# Mutating a minibinder against a helix-turn-helix domain protein

The surface this binder covers is a largely helical face of a helix-turn-helix domain protein, where aromatic and aliphatic side chains lie among charged and polar ones. The binder has 84 residues and four helices.

Target sequence: MTNKEQFLFSALDLFKDMIKNGECSKQDINYFCDFSKRELDNRGASVGKKQWLTKEDASEMLGVSTSTFDRYVLKGGLPRGKKILGQKSLVWKREQVEQCKMLMLLKAK

Starting binder: SSEEEAEGESLEEVARRASRLAKKAKTEEEAHEVFKRELRRKMGKMSLSEAFEKVKAFIKKNMPDFDVSELGLAIAAEIKKANQ

All structures and changes in binding here come from a computational model, not from measurement. Each design adds one binder mutation to the template, meaning the best design so far, which at first is the starting binder.

## Design 1: E78->H

Q: What does E78->H, in helix 4, do to binding?

A: It is expected to leave affinity unchanged. Histidine rests against target K16 just as glutamate does, which suggests that the negative charge contributes little here. The template keeps E78.

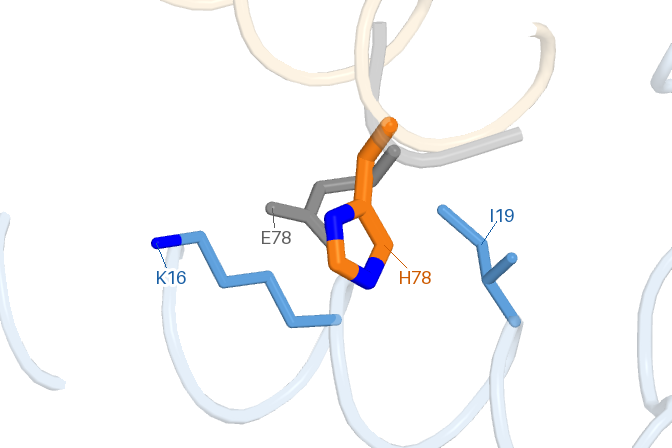
E78->H, with the old side chain in gray, the new one in orange, and target K16 and I19 in blue. These views use one predicted model apiece and draw its polar contacts as dashes; the text follows the consensus of the predictions, so the two can differ.

## Design 2: L48->H

Q: How does helix 3 respond to the polar ring of L48->H?

A: The mutation is expected to reduce affinity sharply. Leucine sits among target F15, M18, I19, C24, D28 and F32. Histidine keeps target M18, C24 and D28, adding E23 and a backbone hydrogen bond to D28, but loses F15, I19 and F32. The polar gains probably cannot repay the lost hydrophobic packing, and L48 stays.

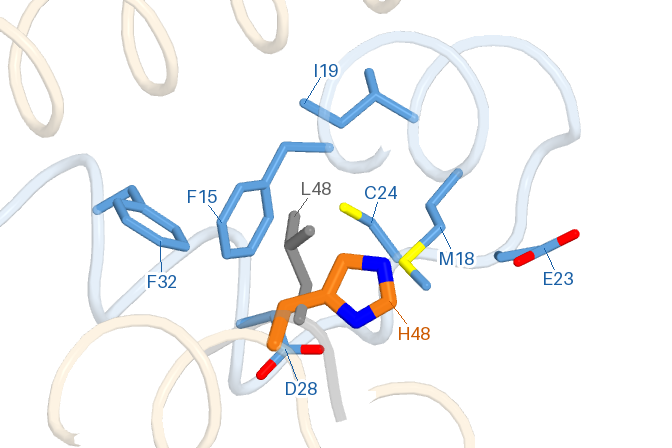
L48->H among target F15, M18, I19, E23, C24, D28 and F32.

## Design 3: I79->W

Q: What follows when I79->W enlarges a side chain in helix 4?

A: A large reduction in affinity is predicted. Isoleucine meets target I19, C24, I29 and F32, whereas tryptophan gives up C24 and F32 and reaches C33. Binder L48 also loses target C24. The indole seems too bulky for this site, so the template retains I79.

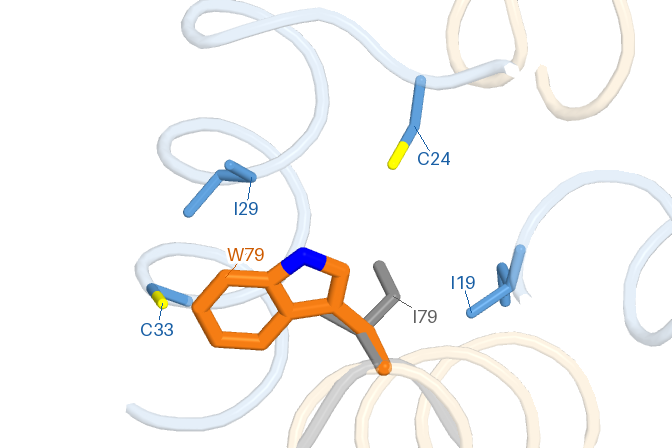
I79->W near target I19, C24, I29 and C33, with the old binder overlaid on the new pose.

## Design 4: I79->V

Q: What if I79->V shrinks the same side chain?

A: Affinity is expected to hold steady. Valine preserves the contacts with target I19, C24, I29 and F32, and binder N83 now touches target I29. A compact, branched hydrophobe appears sufficient, but without a gain the template does not change.

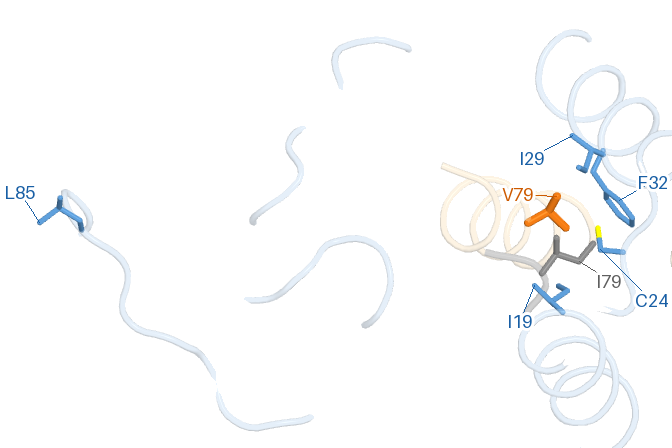
I79->V beside target I19, C24, I29, F32 and L85.

## Design 5: S69->T

Q: Does the methyl group that S69->T adds to helix 4 matter?

A: No real change in affinity is expected. Both hydroxyl side chains hydrogen-bond to target E39, while threonine trades contact with target F35 for R43. The preserved bond may explain the even result. S69 stays.

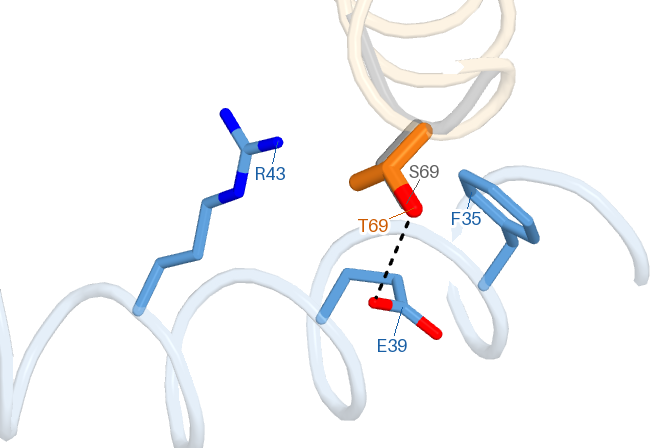
S69->T with target F35, E39 and R43.

## Design 6: E28->L

Q: What comes of removing a charge from helix 2 with E28->L?

A: Predicted affinity stays about the same. Glutamate only grazes target M1, and leucine finds no lasting partner, so the position looks peripheral. Elsewhere, binder helix 4 gains contacts with target F35, W52 and L85 as the salt bridges to target R43 disappear. The mutation is not kept.

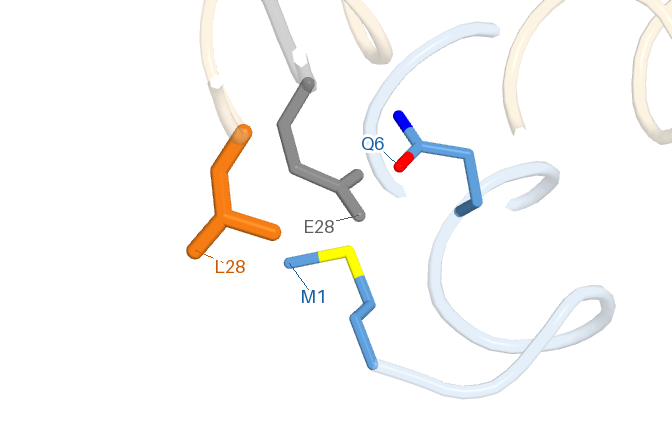
E28->L with target M1 and Q6.

## Design 7: L39->I

Q: How does L39->I, which moves a side-chain branch in helix 2, fare?

A: It is expected to be neutral for affinity. Isoleucine covers target F7, S10 and A11 as leucine does and adds L14, while binder M63 loses target F7. The two isomers seem to serve about equally, and the template is unchanged.

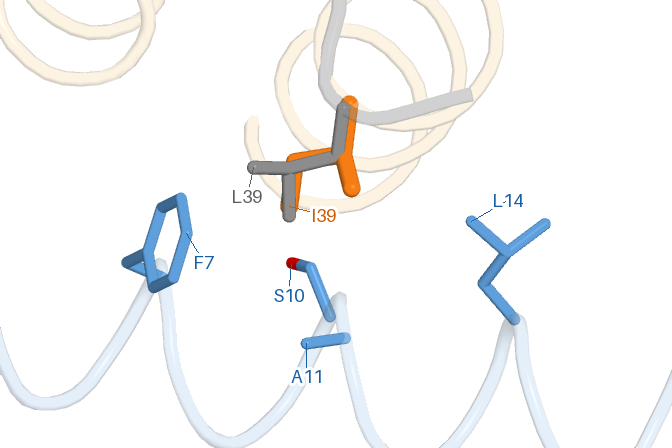
L39->I against target F7, S10, A11 and L14.

## Design 8: K80->W

Q: What does K80->W do near the end of helix 4?

A: The model predicts little difference in affinity. Lysine has no stable contact, while tryptophan lies against the target loop at K83, I84 and L85. Binder D67 and E70 lose their salt bridges to target R43, which may offset the new packing. Tryptophan is not carried forward.

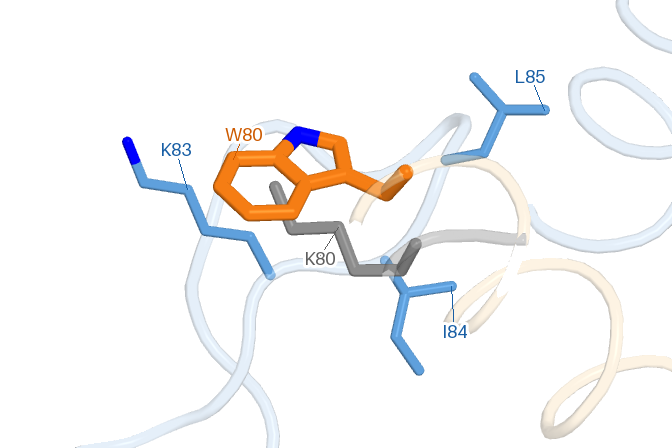
K80->W beside target K83, I84 and L85.

## Design 9: L48->N

Q: How does the small amide of L48->N compare with leucine?

A: It is expected to reduce affinity greatly. Asparagine touches target M18 and hydrogen-bonds to D28, but abandons F15, I19, C24 and F32. Binder S49 also loses its hydrogen bonds to target D28. As with histidine, a polar group appears to be a poor substitute in this hydrophobic cluster, and L48 remains.

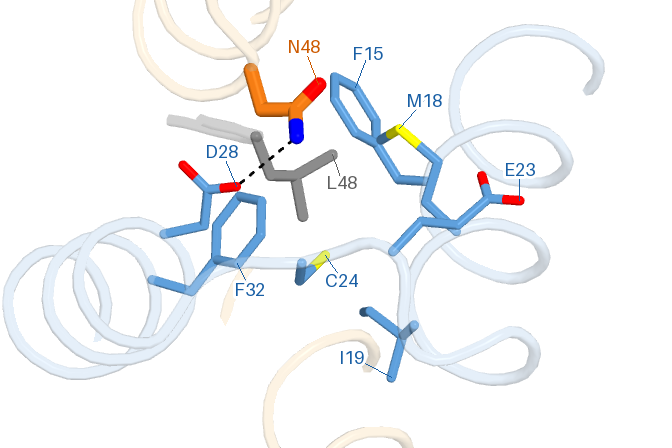
L48->N among target F15, M18, I19, C24, D28 and F32.

## Design 10: K80->Q

Q: What is the effect of K80->Q, which swaps a charge for a neutral amide?

A: Expected affinity hardly moves. Unlike lysine, glutamine reaches target K83, I84 and L85, and again binder D67 and E70 lose their salt bridges to target R43. Simply touching this loop seems insufficient. The template stands.

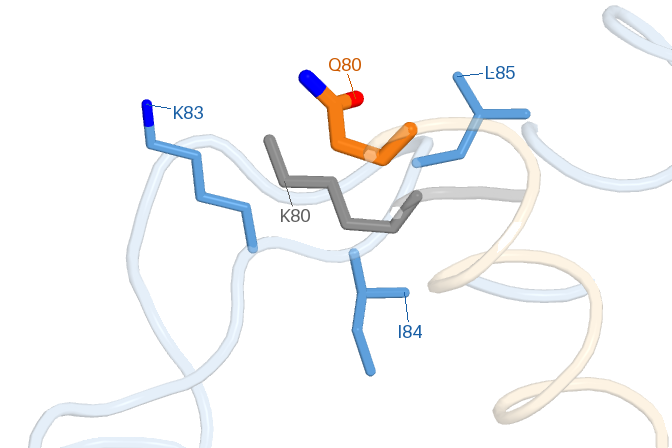
K80->Q next to target K83, I84 and L85.

## Design 11: L73->Y

Q: What happens when L73->Y puts an aromatic ring in helix 4?

A: The mutation is expected to reduce affinity. Leucine contacts target S36 and E39, but tyrosine keeps only S36, and binder M43 separates from target L14. The long, flat ring may fit this helical surface less well than a branched chain. L73 is retained.

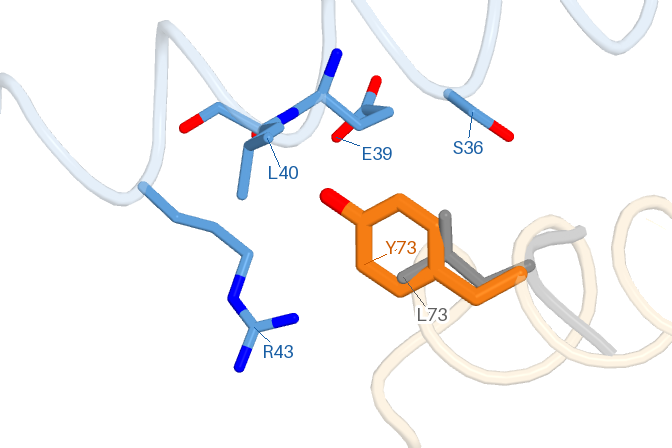
L73->Y near target S36, E39, L40 and R43, with the old binder overlaid on the new pose.

## Design 12: I59->L

Q: Does I59->L, an isomer swap in helix 3, alter binding?

A: Affinity is predicted to remain level. Leucine keeps isoleucine's contact with target L8 and adds F7, while binder M63 lets go of that same ring. The packing seems merely redistributed, and I59 stays.

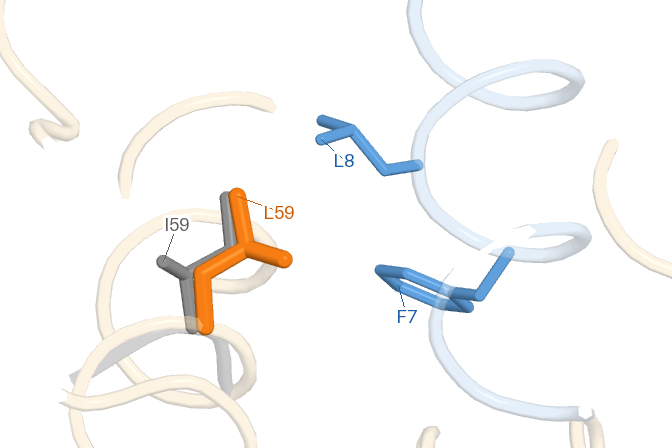
I59->L with target F7 and L8, the old binder superimposed on the new pose.

## Design 13: H32->W

Q: How does the larger ring of H32->W fare in helix 2?

A: Reduced affinity is expected. Histidine lies against target F9, S10 and D13 and hydrogen-bonds to the latter two, whereas tryptophan touches only F9. Losing those bonds is a likely cause, since the small imidazole can both donate and accept and the indole nitrogen can only donate. H32 stays.

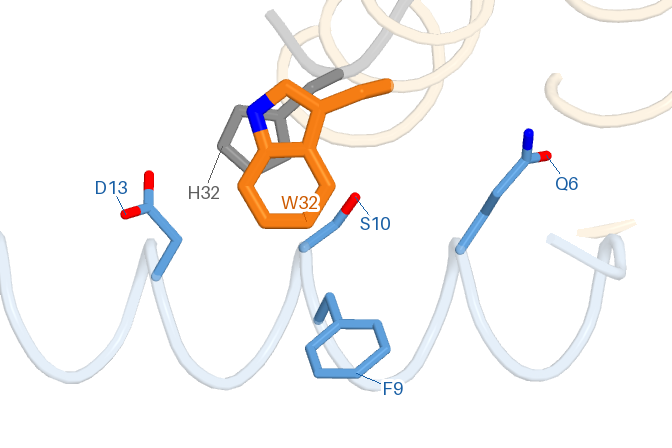
H32->W beside target Q6, F9, S10 and D13.

## Design 14: E53->R

Q: What does the charge reversal E53->R do in helix 3?

A: It is expected to have no appreciable effect on affinity. Arginine loses glutamate's hydrogen bond to target Y31 but still leans on that residue, suggesting the bond is worth little. The template keeps E53.

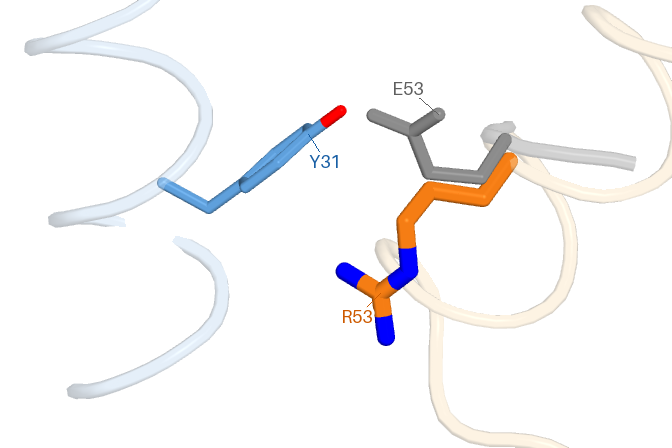
E53->R with target Y31.

## Design 15: L39->V

Q: What results from shortening a helix 2 side chain with L39->V?

A: The mutation is expected to enhance affinity. Valine touches target F7, S10 and A11 just as leucine does, so its own contacts do not explain the gain. Among shifts elsewhere, binder A15 meets target F7 and binder E33 no longer sits near the like-charged target D13. Being smaller than leucine or isoleucine, valine may let the helices settle differently. This design becomes the template.

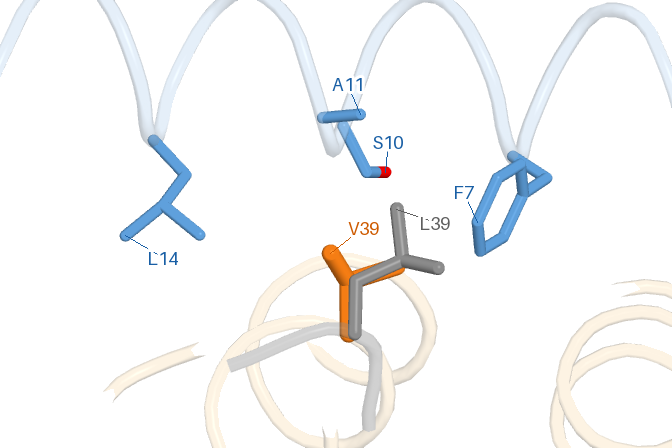
L39->V against target F7, S10, A11 and L14, with the old binder overlaid on the new pose.

## Design 16: S69->R

Q: With V39 in place, what does S69->R do in helix 4?

A: Modelled affinity is essentially unchanged. Arginine replaces serine's hydrogen bond to target E39 with a salt bridge. Serine, threonine and arginine all offer this carboxylate a polar partner, apparently to similar effect. S69 is retained.

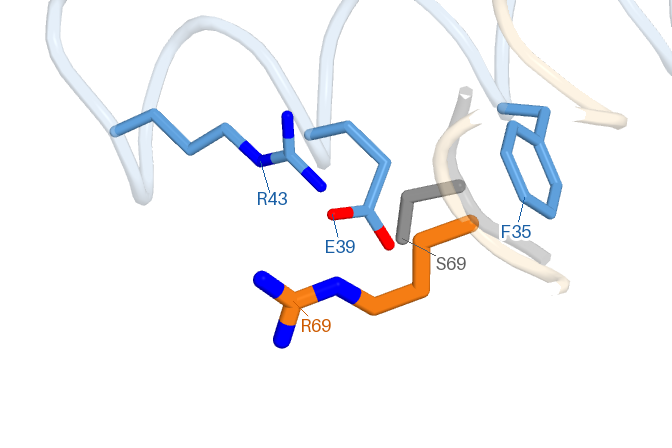
S69->R near target F35, E39 and R43.

## Design 17: K80->F

Q: How does K80->F, which places a phenyl ring near the end of helix 4, fare?

A: Enhanced affinity is expected. Where lysine has no lasting partner, phenylalanine rests on target K83, I84 and L85. Binder L73 also gains target L40 and W52, although binder E70 loses its salt bridge to target R43.

Tryptophan and glutamine reach the same loop without a predicted benefit, so those contacts alone are no explanation. Phenylalanine may fit better, but this template also carries V39, and the comparison cannot separate side chain from background. The new template is L39->V/K80->F.

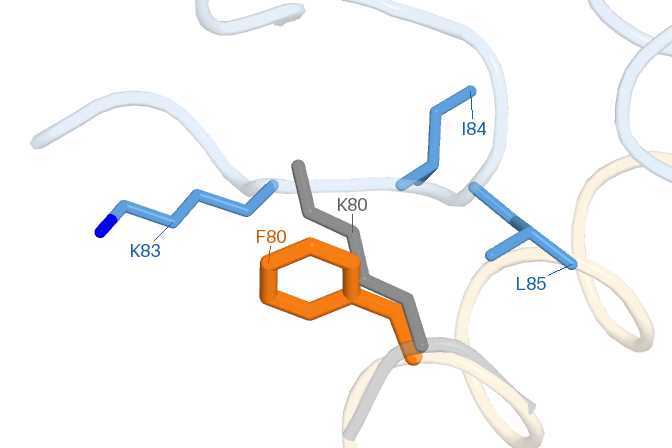
K80->F beside target K83, I84 and L85, the old binder superimposed on the new pose.

## Design 18: L11->F

Q: What does a phenyl ring do in helix 1, through L11->F?

A: It is expected to reduce affinity. Both side chains touch target F7, so the direct contact leaves the result unexplained. The ring may displace its neighbours: binder V14 loses target F7 and binder R40 loses its salt bridge to target D17, though binder H32 regains a hydrogen bond to target S10. L11 stays.

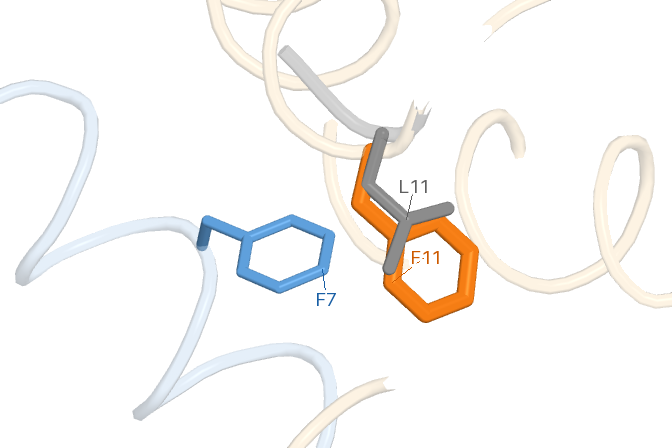
L11->F with target F7.

## Design 19: I79->V

Q: How does I79->V behave on the template carrying V39 and F80?

A: Once more, affinity is expected to stay about the same. Valine keeps target I19 and C24, loses F32 and L85, and picks up I29. The site seems to accept either compact hydrophobe, and the template keeps I79.

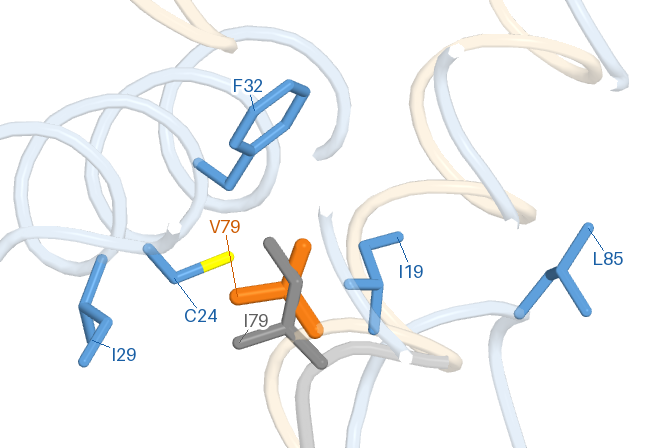
I79->V among target I19, C24, I29, F32 and L85.

## The resulting binder: L39->V/K80->F

The best design overall carries L39->V/K80->F. It has a confidently predicted interface and is expected to bind more tightly than the starting binder.

Final sequence: SSEEEAEGESLEEVARRASRLAKKAKTEEEAHEVFKREVRRKMGKMSLSEAFEKVKAFIKKNMPDFDVSELGLAIAAEIFKANQ

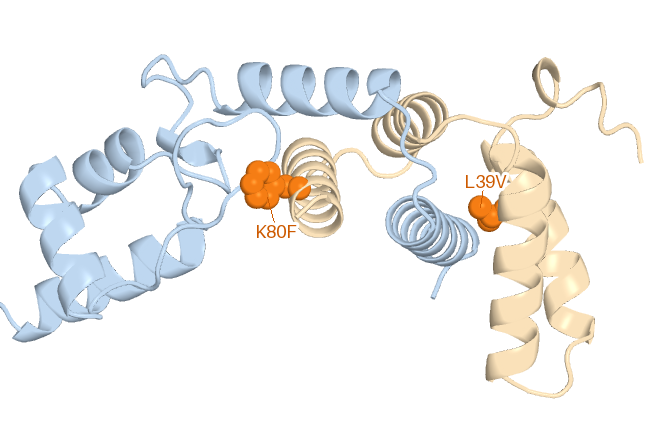
The whole final complex, with the target in pale blue, the binder in pale orange and the side chains of L39->V/K80->F as orange spheres.

## What this target wants from a binder

The predictions favor well-fitted hydrophobic side chains over the target patch formed by F15, M18, I19 and F32. Binder L48 and I79 are the most sensitive positions tested: leucine is preferred to polar residues at 48, and isoleucine or valine to tryptophan at 79. Binder F52 and I75 also cover this patch, though no mutation tests them.

Around target F7, the model favors modest aliphatic residues, with valine at binder position 39 and leucine at 11. Nearby, binder H32 supplies a hydrogen bond to target D13. On binder helix 4, leucine suits position 73, and phenylalanine at 80, alongside V39, extends the interface onto the target loop from K83 to L85.

The changes to avoid, by these predictions, are polar replacements at binder position 48 and larger aromatic rings at 11, 32, 73 and 79. The charge and polarity changes tried at binder positions 28, 53, 69 and 78 are tolerated but bring no expected gain in affinity.